The target is a bacterial 2,3-bisphosphoglycerate-dependent phosphoglycerate mutase, an enzyme that interconverts 3-phosphoglycerate and 2-phosphoglycerate. The binding site is mostly loops, rich in proline, glycine and hydrophobic residues, with some arginines and contributions from helices and a strand.

Target sequence: MNPLERRGRDFVARHGETVFNAARRLQGDAPHTPLTRAGFAQAEEMGRALRDFLGPRPKLTMYASATGRALQTLAIIAEHLELDWHEAHHDNRLTEIGMGAWGGRYYADVIGEFGPVVDERGLLRCAPDGERYEAIAARVSSWLDDTSNDDGDRLVIMHGISSRVMRGVMTGAPMDPCGAPVLPGHPQGTVTMIERGRETVVHLGAGYAPA

The starting design is a helical minibinder of 76 residues: FDWFEDLEDDEIDEYIIFDALDRLSILAVVELDEFLEEKVKEVYKKIREGGGLSEEVKEEVIRDLREIVEYVKENH

Co-folded model of the target and the binder:
Amino acid sequence: MNPLERRGRDFVARHGETVFNAARRLQGDAPHTPLTRAGFAQAEEMGRALRDFLGPRPKLTMYASATGRALQTLAIIAEHLELDWHEAHHDNRLTEIGMGAWGGRYYADVIGEFGPVVDERGLLRCAPDGERYEAIAARVSSWLDDTSNDDGDRLVIMHGISSRVMRGVMTGAPMDPCGAPVLPGHPQGTVTMIERGRETVVHLGAGYAPA
Amino acid sequence: FDWFEDLEDDEIDEYIIFDALDRLSILAVVELDEFLEEKVKEVYKKIREGGGLSEEVKEEVIRDLREIVEYVKENH
């Protein structure tokens, strides 16, 4: 699929703050890290912003990572848009970077044991037994290929790192040879719109920026 | 952050602003620098409350980022 030639707009969203984000714990692909009160407030703001942008009952196909936090975020947004949450498509290819040995651990503990957890560009290093960036690029590209017949507007609820990779693929942004994203990450609760390879921030979230 | 310091104001676009903010927020967490974290949050807040990066907000944000980058250079 050539994302630069797609007619529909893609609204790529980062879920609201979770209990792991607030505690500065690495969550990765953990399925059961629920939103905080602030996370629900961020989802509320995302819903209002998208409602203001799109109006009620837009012609919009909903997709989400199969994680609870993405589905909780989507539930609030769908209500604001007057769309049926049960019609959303769930897909594990949209899930966050696998954290391997770092999953569930506190940032401070991992830094103390392994040293710096970001590289010279500020990108999260791949954890022992964790997912590599090129694997993320492959699975998000697979999703884009499988949904290439969808020519309409889409809402996609994702995560900090995985959305960053998908945004890179969808805009044709430069990527290093291992698939690591060049595009910046955004705070929890952020919605970007991608149209014909051009990205615009529709709503900047109030959440914590790091993954 | 030499790459950011070396840019003229008219070369700094929305992408560069968000890239700088992202990297600074990560540094604040890694270095456990609460002062840096609060400064970065203040810039994000200005963008949110300004309704995005209008010309006026963008000029203020660039000035803020230059001050934050200077702080980082002196302290990290």
């Amino acid at each position: 699929m050539n994302p630069l030639e797609r007619r529909g707009r893609d609204f790529v969203a980062r879920h609201g703050e979770t209990v792991f984000n607030a505690a500065r714990r690495l969550q990765g692909d953990a399925p059961h890290t629920p939103l905080t009160r602030a996370g629900f407030a961020q989802a509320e703001e995302m819903g209002r912003a998208l409602r203001d942008f799109l109006g009620p009952r837009p012609k919009l196909t909903m997709y989400a990572s199969a994680t609870g936090r993405a589905l909780q975020t989507l539930a609030i947004i769908a209500e604001h848009l007057e769309l049926d949450w049960h019609e959303a498509h769930h897909d594990n290819r949209l899930t966050e970077i696998g954290m391997g040995a770092w999953g569930g651990r506190y940032y401070a503990d991992v830094i103390g044991e392994f040293g710096p957890v970001v590289d010279e560009r500020g990108l999260l290093r791949c954890a022992p037994d964790g997912e590599r960036y090129e694997a993320i690029a492959a699975r998000v590209s697979s999703w884009l290929d499988d949904t290439s017949n969808d020519d309409g507007d889409r809402l996609v609820i994702m995560h900090g790192i995985s959305s960053r990779v998908m945004r890179g693929v969808m805009t044709g942004a430069p990527m290093d040879p291992c698939g690591a994203p060049v595009l910046p990450g955004h705070p929890q609760g952020t919605v970007t719109m991608i149209e014909r390879g051009r990205e615009t921030v529709v709503h900047l979230g109030a959440g914590y920026a790091p993954a | 952050f030499d790459w950011f310091e070396d840019l003229e104001d008219d070369e700094i676009d929305e992408y560069i602003i968000f890239d700088a903010l992202d990297r600074l927020s990560i540094l604040a967490v890694v270095e456990l620098d609460e002062f840096l974290e609060e400064k970065v949050k203040e810039v994000y807040k200005k963008i949110r409350e300004g309704g995005g990066l209008s010309e006026e907000v963008k000029e203020e944000v660039i000035r803020d980022l230059r001050e934050i980058v200077e702080y980082v250079k002196e302290n990290h």

All structures and effects on binding described here come from computation rather than experiment. Each trial mutates the binder and compares the result with the baseline, the best design so far.

## Trial 1: Y44F

The binder's Tyr44, in helix 3, rests against the target's Pro187 and Leu204. Y44F removes only its hydroxyl. Predicted binding is much weaker, so the starting design remains the baseline.

Phenylalanine keeps both partners, although the binder's Phe18 loses touch with the target's His186 and Val201. The hydroxyl has no evident hydrogen bond to the target, and the contacts do not explain so large an effect.

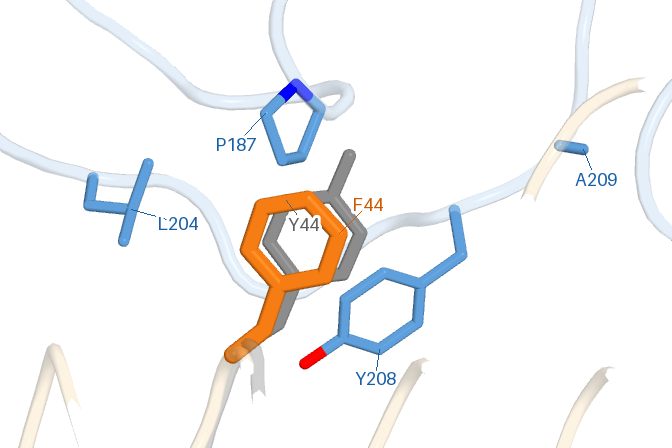
Y44F near the target's Pro187 and Leu204, with the old side chain gray, the new one orange and target residues blue. Only one of the repeated predictions is pictured each time, with dashes for its possible hydrogen bonds; the text goes by what most predictions agree on, which may be fewer bonds.

## Trial 2: F18I, V29M, R48M

In binder helix 2, Phe18 lies against the target's Pro184, His186, Val201 and Leu204, while Val29 meets its Tyr107, Tyr208 and Pro210. In helix 3, Arg48 touches the target's Leu204 and Ala206 and hydrogen-bonds to the Gly205 backbone. With F18I, V29M and R48M, predicted affinity decreases sharply, and the mutations are dropped.

No reliable binding pose emerges. Losing an aromatic ring, lengthening a compact side chain or removing a hydrogen-bond donor could each contribute.

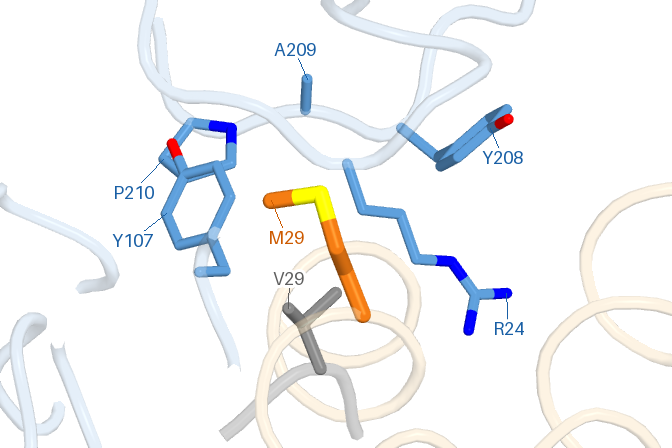
V29M beside the target's Tyr107, Tyr208 and Pro210.

## Trial 3: F18H, R48K

F18H puts a smaller, polar ring in the binder's contact with the target's Pro184, His186, Val201 and Leu204. R48K keeps the positive charge near the target's Gly205. The pair is predicted to destabilize the complex greatly and is discarded.

Again the binder's placement is uncertain. Histidine may suit this largely hydrophobic patch poorly, or lysine may not reproduce arginine's backbone hydrogen bond.

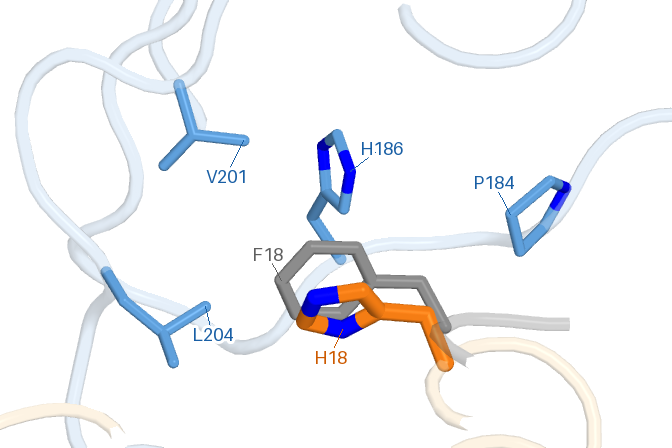
F18H among the target's Pro184, His186, Val201 and Leu204.

## Trial 4: R23E, V29E, R48M

The binder's Arg23, in helix 2, lies against the target's Arg121 despite their like charges, and R23E reverses its charge. V29E introduces an acid beside the target's Tyr107, Tyr208 and Pro210, while R48M removes the donor to Gly205. Computed binding goes far down, leaving the baseline as it was.

The model finds no dependable pose. Burying a carboxylate among rings could outweigh any electrostatic gain, but the mutations cannot be separated.

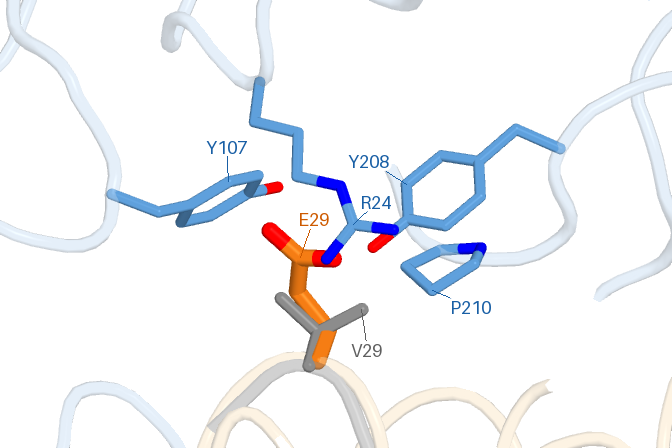
V29E overlaid on the baseline's pose, near the target's Tyr107, Tyr208 and Pro210.

## Trial 5: Y15M, D19P

In binder helix 2, Tyr15 covers the target's Val182, Leu183 and Pro184 and hydrogen-bonds to the Val182 backbone, while Asp19 grazes Pro184. After Y15M and D19P, predicted binding is greatly reduced, and neither is kept.

Pro19 settles against the target's Pro184, but Met15 has no persistent partner. Proline also lacks the amide hydrogen that a helix needs, so lost packing and helix distortion are both plausible causes.

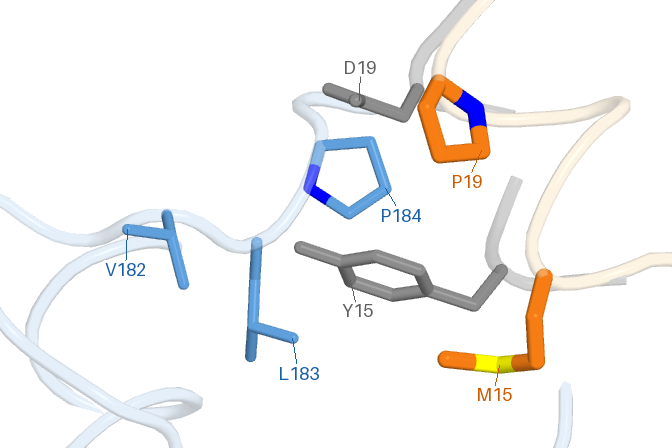
Y15M and D19P alongside the target's Val182, Leu183 and Pro184.

## Trial 6: E14D, F18H, R23E

E14D shortens a helix 2 residue that just brushes the target's Val201. It joins F18H, at the patch around the target's His186, and R23E, beside its Arg121. Predicted affinity falls steeply, and the baseline stands.

The binder's Asp14 loses contact, and His18 keeps its other partners but not Val201. Glu23 touches Arg121 without forming a salt bridge, so reversing the charge apparently falls short of creating an ion pair.

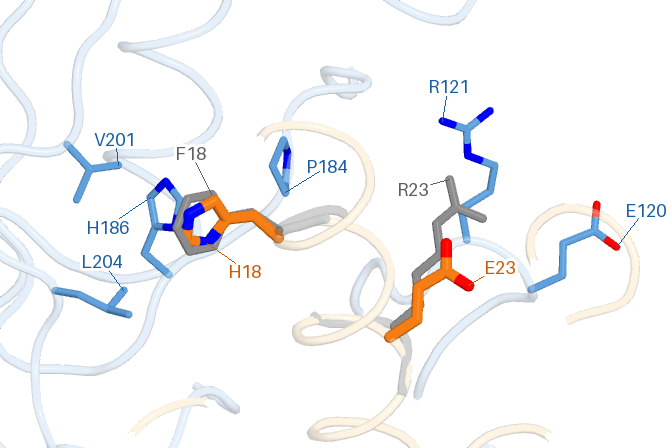
F18H and R23E with the target's Arg121, Pro184, His186, Val201 and Leu204.

## Trial 7: F18A, D22L, Y44N

The binder's Asp22, in helix 2, forms a salt bridge with the target's Arg164 and a hydrogen bond to its Gly185 backbone. D22L makes this position nonpolar, while F18A and Y44N remove the rings that meet the target's Leu204. Predicted binding is far weaker, and the variant is set aside.

The pose shifts. The binder's Leu22 lies against the target's Gly185, His186 and Pro187, Asn44 hydrogen-bonds to the Ala206 backbone, and Ala18 makes only glancing contact. These replacements probably cannot make up for the lost salt bridge and aromatic packing.

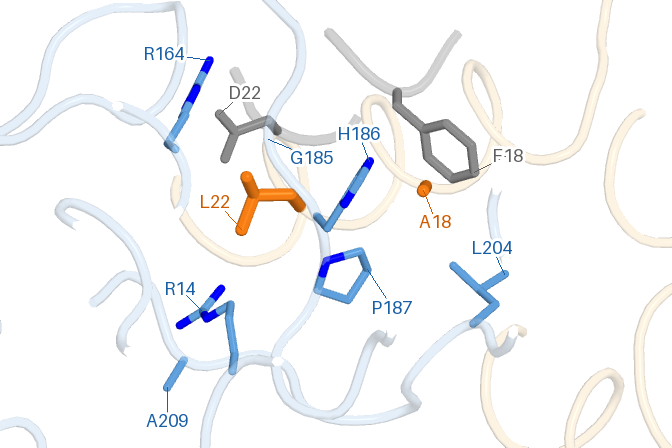
D22L and F18A near the target's Arg164, Gly185, His186, Pro187 and Leu204.

## Trial 8: E14I

E14I makes the binder's Glu14, which skims the target's Val201, hydrophobic. Predicted binding is essentially unchanged, and glutamate stays.

Ile14 makes no lasting contact, suggesting that this position is too peripheral for added hydrophobicity to help.

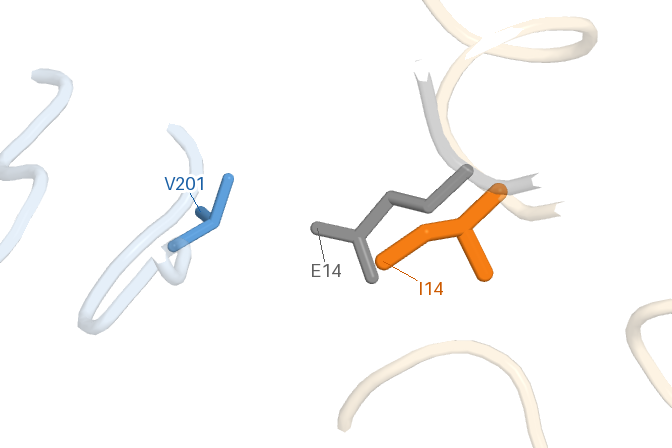
E14I near the target's Val201.

## Trial 9: W3F, E14S

The binder's Trp3, in helix 1, has no regular contact with the target. W3F shrinks it, and E14S shortens the side chain near the target's Val201. Computed binding goes up, making this the new baseline.

Neither new residue steadily touches the target, and the binder's Tyr15 loses its hydrogen bond to the target's Val182. The contacts leave the gain unexplained.

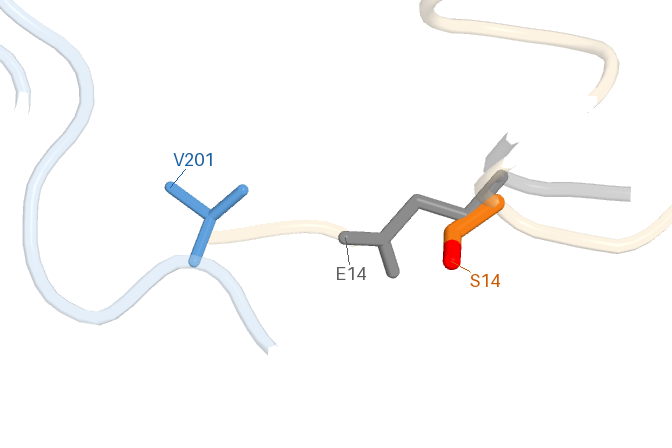
E14S near the target's Val201.

## Trial 10: D19Y, R23E, Y44E

In this baseline, the binder's Asp19 rests on the target's Pro184, Arg23 sits near Arg121, and Tyr44 meets Pro187, Leu204 and Ala209. Together, D19Y, R23E and Y44E are predicted to destabilize the complex severely, and none is adopted.

No trustworthy pose results. A charge in place of Tyr44 is a plausible cause, given that position's nonpolar partners, though the other mutations may contribute.

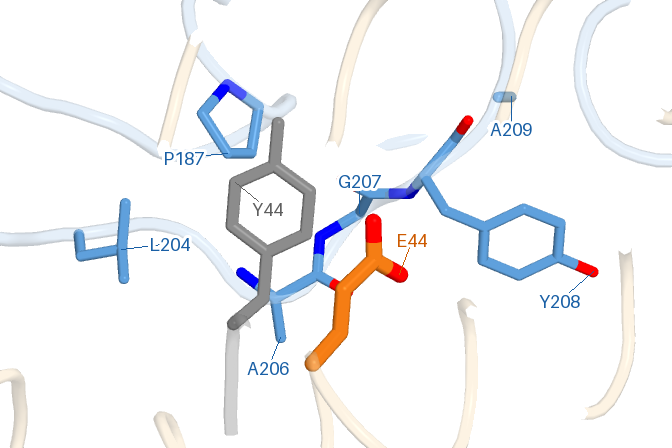
Y44E near the target's Pro187, Leu204 and Ala209.

## Trial 11: D19S

D19S replaces the binder's aspartate against the target's Pro184 with a small, neutral residue. Predicted affinity stays about level, so the baseline holds.

Ser19 only brushes Pro184, but the binder's Phe18 regains that contact and Tyr15 recovers its bond to the target's Val182. The charge at position 19 seems dispensable.

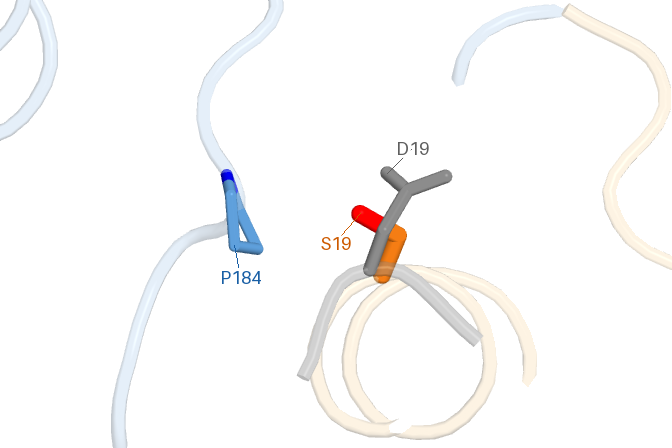
D19S beside the target's Pro184.

## Trial 12: Y44M

Y44M puts a flexible hydrophobic chain where the binder's tyrosine meets the target's Pro187, Leu204 and Ala209. Computed binding drops a long way, and tyrosine is retained.

Met44 keeps Pro187 and reaches Tyr208 but gives up Leu204 and Ala209, while the binder's Ser25 loses the target's Pro210. Taken with Y44F, this suggests that neither hydrophobicity nor a ring alone substitutes for tyrosine.

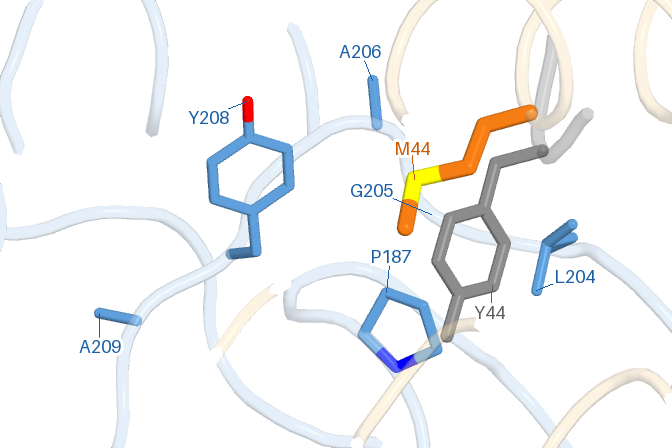
Y44M with the target's Pro187, Leu204, Tyr208 and Ala209.

## Trial 13: I26Q

The binder's Ile26, in helix 2, touches the target's Val118 and Gly122. I26Q substitutes a longer, polar side chain. Predicted binding is improved, and the mutation enters the baseline.

Gln26 keeps both partners and adds the target's Pro210. Nearby, the binder's Val29 picks up the target's Tyr107, and Val30 gains Pro116 and Val118. No new hydrogen bond appears, so the benefit probably comes from a closer fit at this end of the helix.

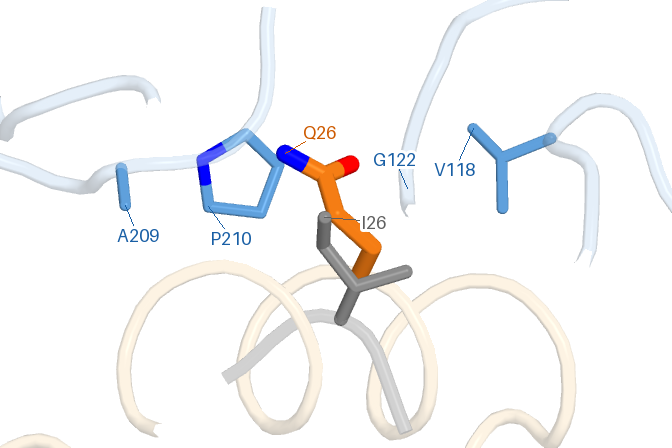
I26Q among the target's Val118, Gly122 and Pro210.

## Trial 14: F18Y, R23K, K41Y

The binder's Phe18 now contacts the target's His186, Val201 and Leu204, and Arg23 touches Arg121 and hydrogen-bonds to the Glu120 backbone. Lys41, in binder helix 3, rests on the target's Tyr208 near the like-charged Arg24. F18Y, R23K and K41Y leave predicted binding much the same and are not carried forward.

Tyr18 adds the target's Pro184, but Lys23 loses the hydrogen bond, and Tyr41 leaves Tyr208 to graze Ala206 and Gly207. Gains and losses may cancel.

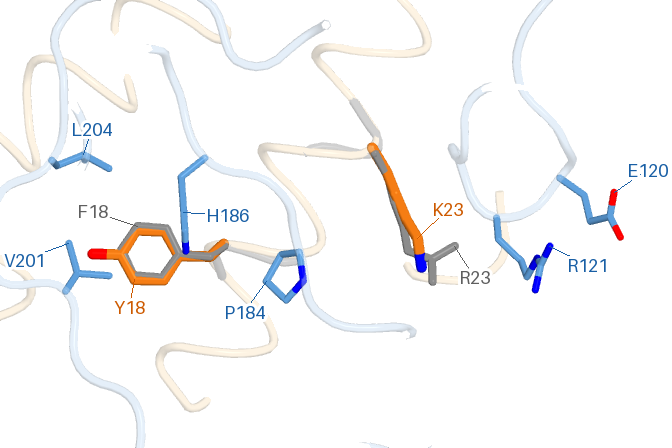
F18Y and R23K with the target's Glu120, Arg121, Pro184, His186, Val201 and Leu204.

## Trial 15: F18Y, V30Q, L32F

F18Y, beside the target's His186, Val201 and Leu204, is now combined with V30Q and L32F. The binder's Val30, in helix 2, touches the target's Pro116 and Val118, and Leu32, in the following loop, hardly reaches Ala108 and Ile111. Predicted affinity increases, and all three join the baseline.

Gln30 keeps valine's partners, adds the target's Ile111 and hydrogen-bonds to the backbone of Val117 and Val118. Its amide suits a loop, where backbone groups are often unpaired. Phe32 sits fully against the target's helical Ala108 and Ile111, while Tyr18 keeps phenylalanine's contacts. Positions 30 and 32 are the likelier contributors, though neither is tested alone.

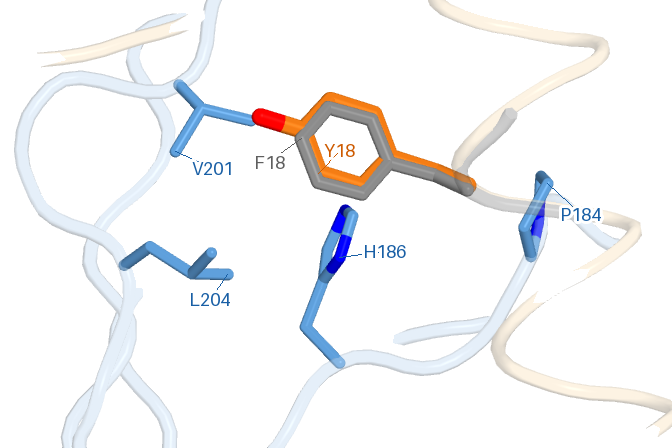
F18Y with the target's Pro184, His186, Val201 and Leu204.

## Trial 16: Y18R, Q30F, F32V

Y18R puts a charge by the target's His186, Val201 and Leu204. Q30F replaces the amide bonded to its Val117 and Val118, and F32V shrinks the side chain on its Ala108 and Ile111. Predicted binding is much weaker, and the baseline is kept.

The binder's Arg18 meets the target's Pro184 and Val201 but loses His186 and Leu204, and Val32 falls out of contact. Phe30 spreads onto the target's Tyr107 and Pro210 but cannot form glutamine's hydrogen bonds. That wider packing, even with a new bond from the binder's Gln26 to the target's Gly122 backbone, apparently does not offset the losses.

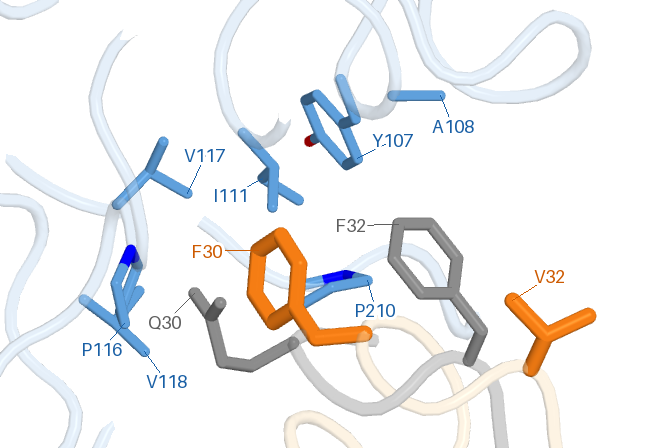
Q30F and F32V near the target's Tyr107, Ala108, Ile111, Val117, Val118 and Pro210.

## The resulting design

The best design comes from trial 15 and carries W3F, E14S, F18Y, I26Q, V30Q and L32F. Its interface is confidently modelled, and its predicted binding is far stronger than the starting design's.

Final sequence: FDFFEDLEDDEIDSYIIYDALDRLSQLAVQEFDEFLEEKVKEVYKKIREGGGLSEEVKEEVIRDLREIVEYVKENH

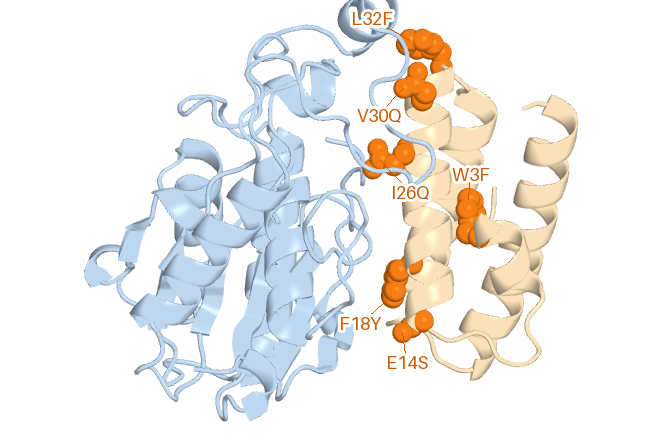
The final complex, with the target pale blue, the binder pale orange and side chains that differ from the start as orange spheres.

## What this target wants

The predictions favor tyrosine at binder position 44, against the target's Pro187 and Leu204, and phenylalanine or tyrosine at 18, against its His186, Val201 and Leu204. They also favor glutamine at 26 for fit and, as a combination, glutamine at 30 to bond with the target's loop backbone and phenylalanine at 32 to cover its Ala108 and Ile111.

The binder's Tyr15 and Val29 supply further packing, Asp22 and Glu37 pair with the target's Arg164 and Arg24 respectively, and Arg48 bonds to its Gly205 backbone. These look worth keeping, although none is mutated alone. Binder positions 14 and 19 allow some variation.

The predictions argue most clearly against replacing Tyr44, even conservatively. On evidence from combined mutations only, they also disfavor small or charged residues and histidine at 18, glutamate at 23 or 29, proline within helix 2, and trading the binder's polar anchors for hydrophobic bulk.